# Substitutions in a minibinder against a bacterial DUF4280 domain-containing protein

Target sequence: MADAVVAMAQLQCTCGDAPTPLWVTSQMTVKIGNQYAATVMDHAPMANIKPFGTCKTLTASASGVPTPCVPATTSPWSPGSTSVVKIGNFNALLSTDKLACSVGGMISITQAGQSGTVDT

Starting binder sequence: DRPHIFEIDPDGKDNPLILVIEPVGKDETRFRARLTNPNTGKSRTEVKTVKGYKISDGYVIFIDVDLDTDILTVTITDKNGNVLFQFIVNYGSL

This is the structural model for those sequences.
């Protein structure tokens, strides 16, 4: 089941050692549970997607020297479930959607930040 | 068949309008949309029964807020994009 995702949702990267919250900038008029609803366009590095601590892939490339995450999330979230809500021209982000980092990690939503959105 | 509840906060003052969209029914679907200003108590409501459409067939809700005109537009389509229901409100009057 997929939930609609809101600002401050918890994200995790397969290559990171810490979760990070999602920042919403794609729209600021529609809220769910008093938090801005995220869309698939909330993927910009450092604006929407903050570092996930230390990156395993970059660390390995630096011969084991701990190397900070540099989010390389230049493409929008990929759908994991069919969205039933669109805000403006963009699909609402769902907790099953995934975001690829070109360094090699896959970013997932571990907490949507709200509950009660109906899954289709 | 649960209500979809959204808060519409067009001026950023954290006094949102409450949008409730209720798709109900089993053999025929009725859509109800209501936008309420909880500070004034004013609301606008639209209801439409869509003959021959079952809620289990699926639908998509589009929400557009036009800040220049104070118009909220809610459009509900089937999975193929055919319009089933539309709710258009000048929220500045609430």

The site comprised the target's T29–N34 loop, its S83–G88 segment around a short strand, and its G116–D119 loop. Strand 1 of the 94-residue binder ran alongside target K31, while strand 5 made backbone hydrogen bonds with target V84, K86 and G88. All structures and binding changes were computed from predicted interfaces rather than measured.

Each variant was built on the running best, initially the starting design. Substituted residues always belong to the binder.

## Strand 1 and its surroundings

R2K+F6N+F62Q altered R2, which grazed target G116, F6, which lay against target V30, I32 and V85, and F62, which rested on target K86. Relative to the running best, it was predicted to be a poorer binder. No reliable pose emerged. Polar asparagine may suit the hydrophobic patch badly, although its effect was not isolated.

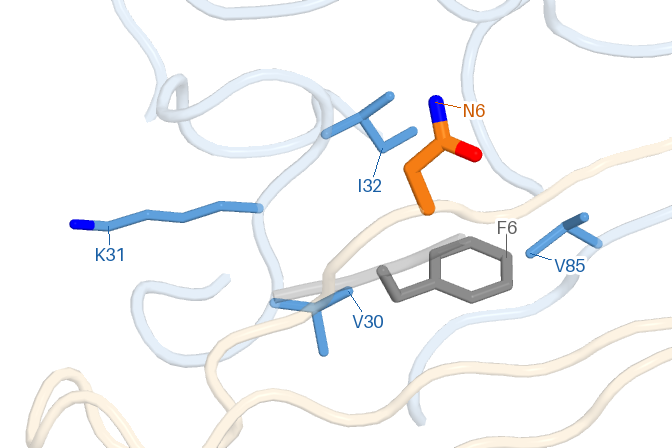
F6N overlaid on the earlier pose near target V30, I32 and V85, with the old side chain gray, the new one orange and target residues blue. In every panel, a dashed line is a polar contact in that particular model; a bond that most other predictions lack is treated as absent in the text.

E7A+D9K+I61Y changed E7, which hydrogen-bonded to the backbone of target K31–N34, D9, which formed a salt bridge with target K31, and I61, whose backbone paired with target V84 and K86. With these substitutions, predicted affinity fell. The binder could not be placed with confidence, perhaps because both acidic groups near target K31 were gone.

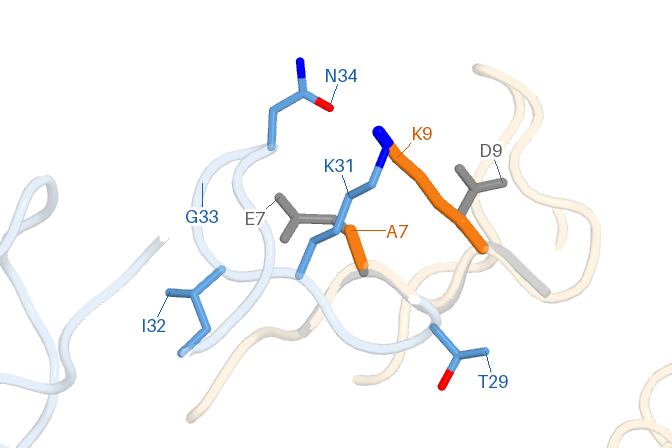
E7A and D9K overlaid on the earlier pose beside target T29 and K31–N34.

P10A+T69N replaced two loop residues: P10 brushed target T29, and T69 had no lasting contact. Per the model, the pair boosted affinity, and it was carried forward. Neither new residue engaged the target steadily, but binder D9 gained a hydrogen bond to target Y36. Removing the adjacent proline may have let the loop adjust.

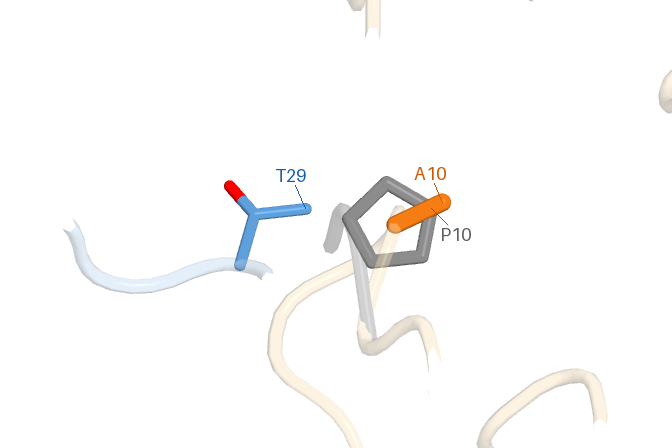
P10A near target T29.

H4R replaced a histidine that lightly touched target V84 and T117–D119. Predicted affinity was far lower than for the running best. With no dependable pose, the cause was uncertain, but a long, charged arginine may fit poorly here despite the nearby target D119.

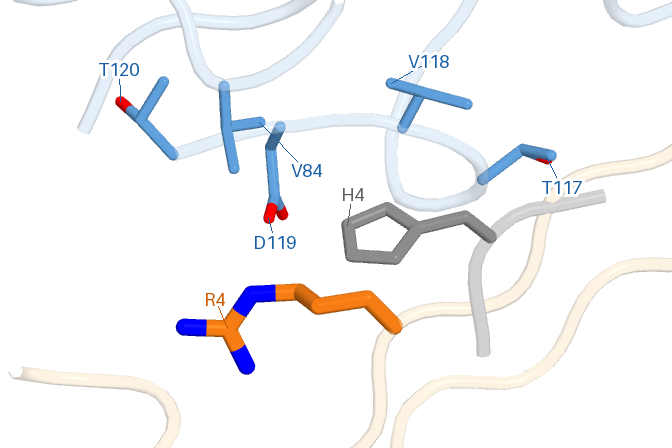
H4R overlaid on the earlier pose near target V84 and T117–T120.

H4F+F6G+D9F changed the same histidine, F6 on target V30, I32, V85 and V118, and D9 at target T29, K31 and Y36. Introducing them lowered computed binding. F4 reached target I32 and binder L67 met target T29, but G6 only skimmed target K31. F9 kept its backbone bond and packing while losing the salt bridge and the bond to target Y36. The added packing probably could not offset these losses and the missing F6 ring.

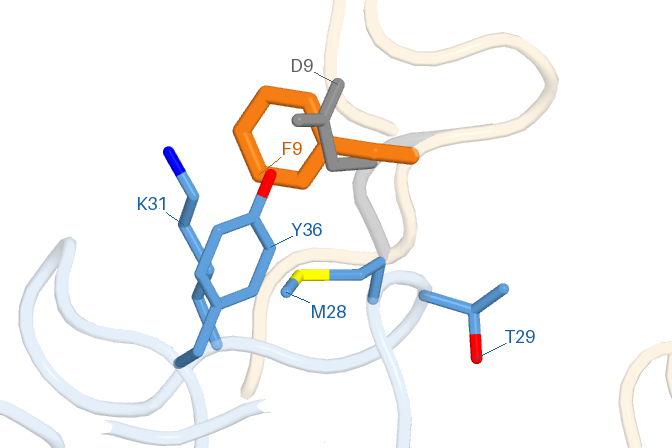
D9F among target M28, T29, K31 and Y36.

H4R+S93L combined replacement of the lightly contacting histidine with a change at loop residue S93, which had no steady partner. The model suggested that affinity ended far lower than before. The pose was again unresolved, and H4R could by itself account for the result.

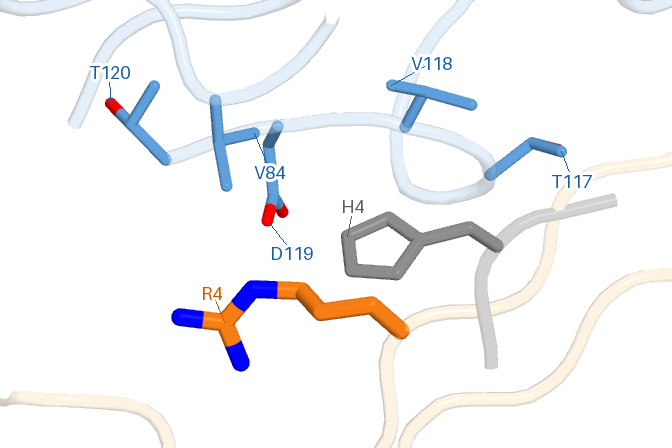
H4R from H4R+S93L, overlaid on the earlier pose near target V84 and T117–T120.

## The target's K31 loop and neighboring contacts

E7D+I61W shortened E7, which bonded to the backbone of target K31–G33, and enlarged I61, which paired with target V84 and K86 and leaned on V85. The variant was predicted to be a far poorer binder than the running best. No reliable pose was found. Aspartate may fall short of the loop, or tryptophan may crowd the paired strands.

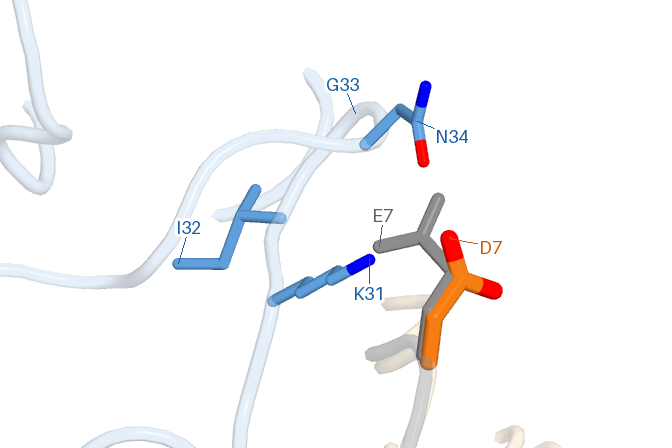
E7D beside target K31–N34.

I5F+E7L+I63M altered I5 on target T117, E7 at the K31 loop, and I63, whose backbone bonded to target K86 and G88. With these introduced, modelled affinity fell sharply, and the binder's placement was uncertain. Leucine's side chain cannot accept hydrogen bonds as glutamate's does, a plausible contributor among the three changes.

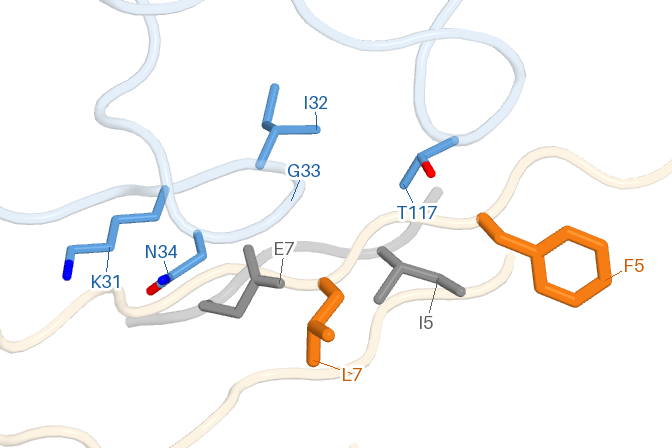
E7L and I5F overlaid on the earlier pose near target K31–N34 and T117.

E7T+D9R replaced both acidic residues that contacted target K31. Per the model, it greatly lowered affinity. No trustworthy pose resulted. Threonine probably lacked glutamate's reach, and arginine may have been repelled by the lysine.

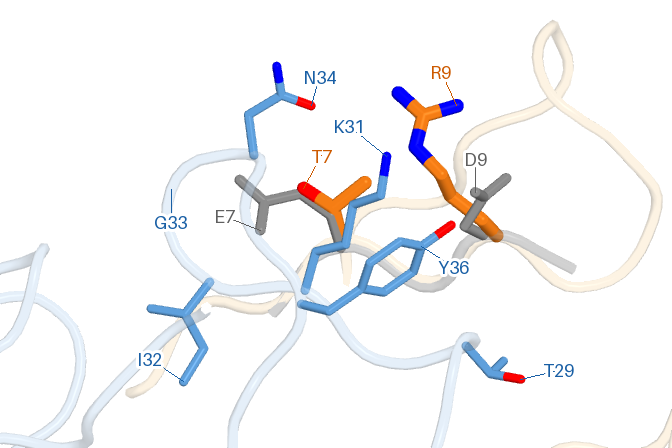
E7T and D9R overlaid on the earlier pose near target T29, K31–N34 and Y36.

G52D+L67P+D70R changed loop residue L67, which grazed target T29, along with G52 in a loop and D70 in strand 6, neither in steady contact. Predicted affinity was far higher, and this variant became the running best. None of the new residues held a target contact, and binder D9 lost its interactions with target K31 and Y36. The contacts did not explain the gain, which might reflect the binder's own conformation.

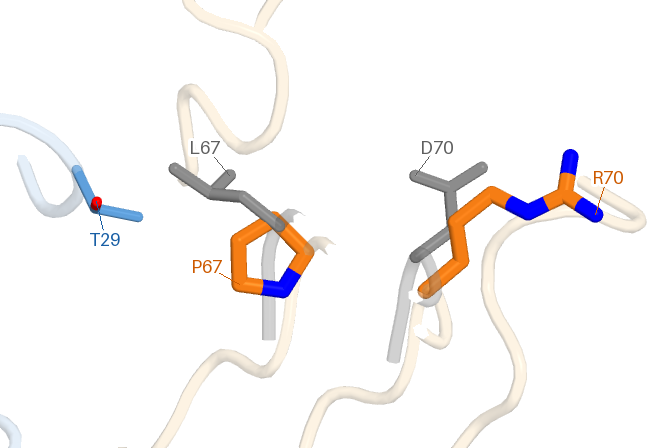
L67P and D70R with target T29.

## Strands 5 and 1 across the site

Y59A removed a strand 5 aromatic ring from a position only marginally touching target V84. Introducing it strongly reduced computed binding. A59 still grazed that residue, and binder V60 gained packing on target K86, so the interface offered little explanation. The tyrosine may have supported the strand within the binder.

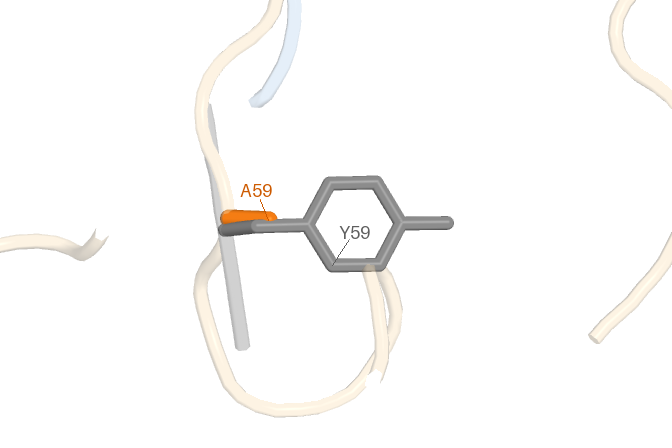
Y59A, with no target residue near enough to be drawn.

E7R reversed the charge of the residue that lay against target K31 and I32 and bonded to the backbone of K31–N34. The model suggested that this left affinity far lower than before. R7 kept contact with target K31 and G33 but lost I32 and N34. Binder D9 regained its salt bridge and its bond to target Y36, whereas binder R2 lost a salt bridge to target D119 and F6 came away from target V118. The loop's backbone amides probably favor a carboxylate at glutamate's reach.

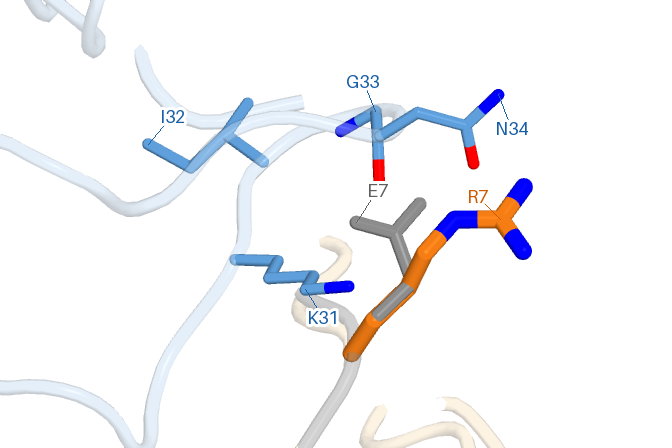
E7R beside target K31–N34.

P3V+V60N changed P3, which brushed target T117, and V60, which rested on target V84. Relative to the running best, it made a far poorer predicted binder. No pose was dependable. Asparagine favors strands less than valine does, though losing the proline may also have mattered.

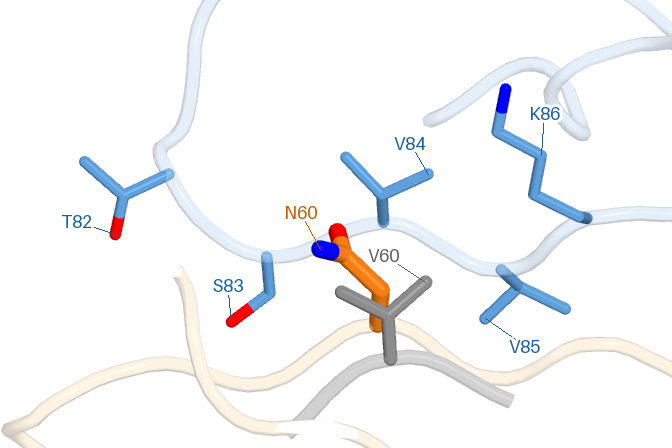
V60N beside target T82–K86.

R2S+F6L+V60N altered R2, salt-bridged to target D119, F6 in the target's hydrophobic patch, and V60 on target V84. With these substitutions, expected affinity dropped steeply. The pose shifted: S2 merely grazed target T120, L6 retained only target I32 and V118, and binder E7 lost hydrogen bonds to target K31 and I32. A new bond from N60 to the backbone of target V84 and added packing by binder H4 apparently did not compensate.

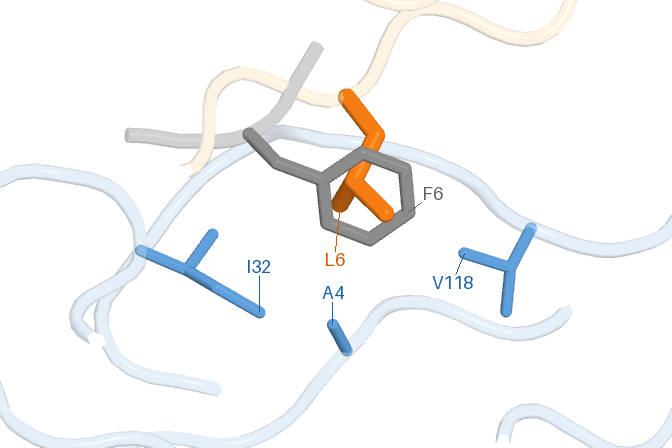
F6L near target A4, I32 and V118, with the old binder overlaid on the new pose.

I63H replaced an isoleucine that sat against target V30 and paired with the backbone of target K86 and G88. Per the model, it lowered affinity by a wide margin. The complex could not be confidently modelled. A polar ring probably suited both the strand and its hydrophobic neighbor less well.

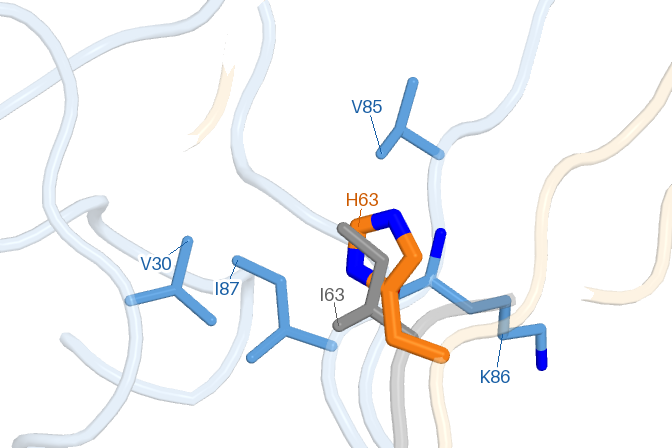
I63H among target V30 and V85–I87.

F6I exchanged the ring contacting target V30, I32, V85 and V118 for a smaller, branched side chain. Computed affinity was far below that of the running best. I6 only skimmed target V30 and K31, and binder E7 lost its hold on target I32. Hydrophobicity alone appeared insufficient, as the ring may both span the patch and position E7.

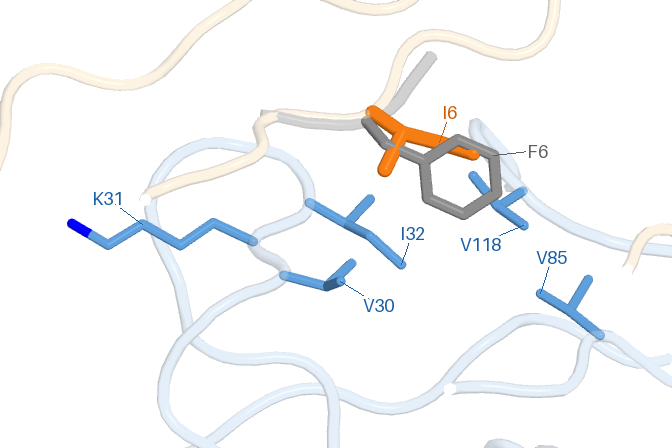
F6I among target V30, K31, I32, V85 and V118.

V60A trimmed the valine resting on target V84. Introducing it greatly weakened predicted binding. A60 kept that contact, yet binder E7 lost its packing and hydrogen bond with target I32. As with the asparagine variants, losing a β-branched residue may have loosened strand 5, with effects across the site.

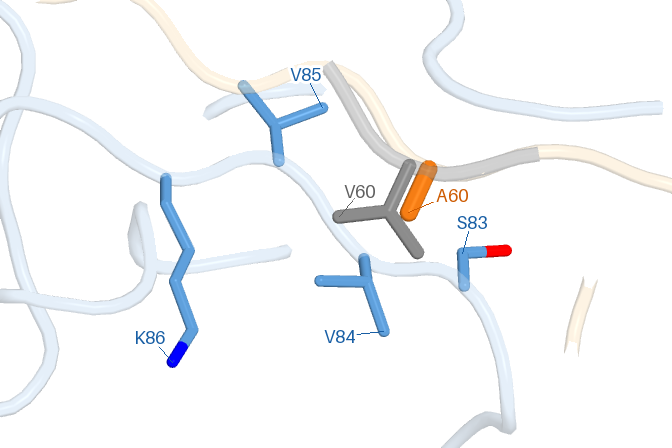
V60A beside target S83–K86.

F62L replaced the ring lying on target K86. The model suggested that affinity was higher than before, and the substitution was kept. L62 lay against target G88, and the strand pairing shifted: binder Y59 now bonded to target V84 and K86, and binder I61 to target K86 and G88. Binder H4 gained a bond to the backbone of target D119, while binder F6 and I8 lost packing on target V85 and V30, respectively. The smaller side chain may have allowed a more favorable strand register.

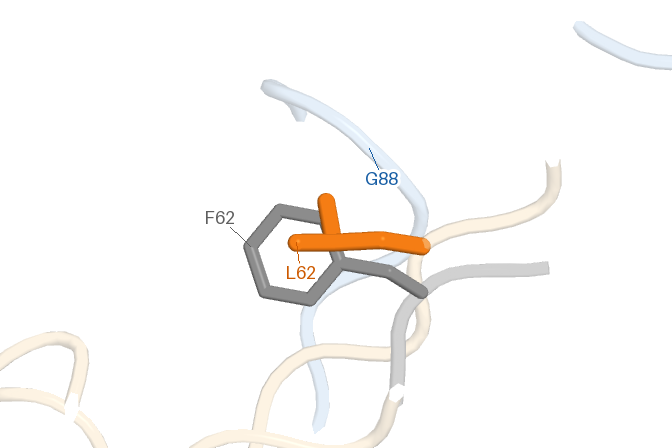
F62L near target G88, with the old binder overlaid on the new pose.

## The whole interface

The best design carried P10A+G52D+F62L+L67P+T69N+D70R. It was predicted to bind far better than the starting design, through a confidently modelled interface.

Final binder sequence: DRPHIFEIDADGKDNPLILVIEPVGKDETRFRARLTNPNTGKSRTEVKTVKDYKISDGYVILIDVDPDNRILTVTITDKNGNVLFQFIVNYGSL

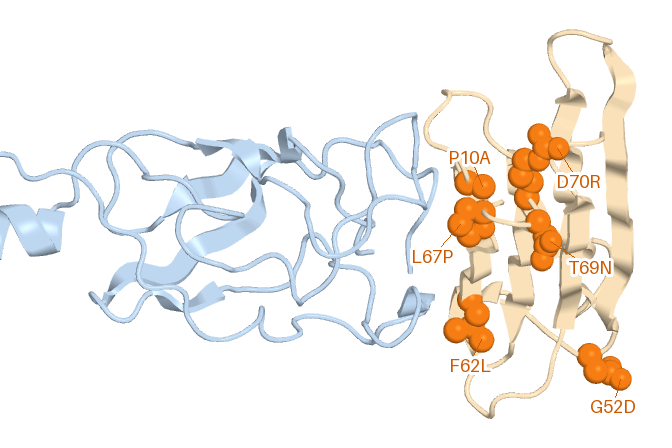
The final complex, with the target pale blue, the binder pale orange and side chains that differ from the start as orange spheres.

The predictions favored a binder that paired backbone to backbone with both the target's K31 loop and its V84–G88 segment. On strand 1, they favored phenylalanine at position 6, over target V30, I32 and V118, and glutamate at position 7, reaching the backbone of target I32–N34. On strand 5, they favored tyrosine at 59, β-branched hydrophobic residues at 60 and 63, and leucine over phenylalanine at 62.

Single substitutions argued against arginine at binder positions 4 or 7, isoleucine at 6, alanine at 59 or 60, and histidine at 63. Evidence for binder R2, D9 and I61 was weaker because they changed only in combinations, and the D9 salt bridge appeared dispensable. Overall, the predictions favored preserving the central side chains while varying positions with little target contact, with the caution that even lightly contacting residues such as binder H4 and Y59 could be costly to replace.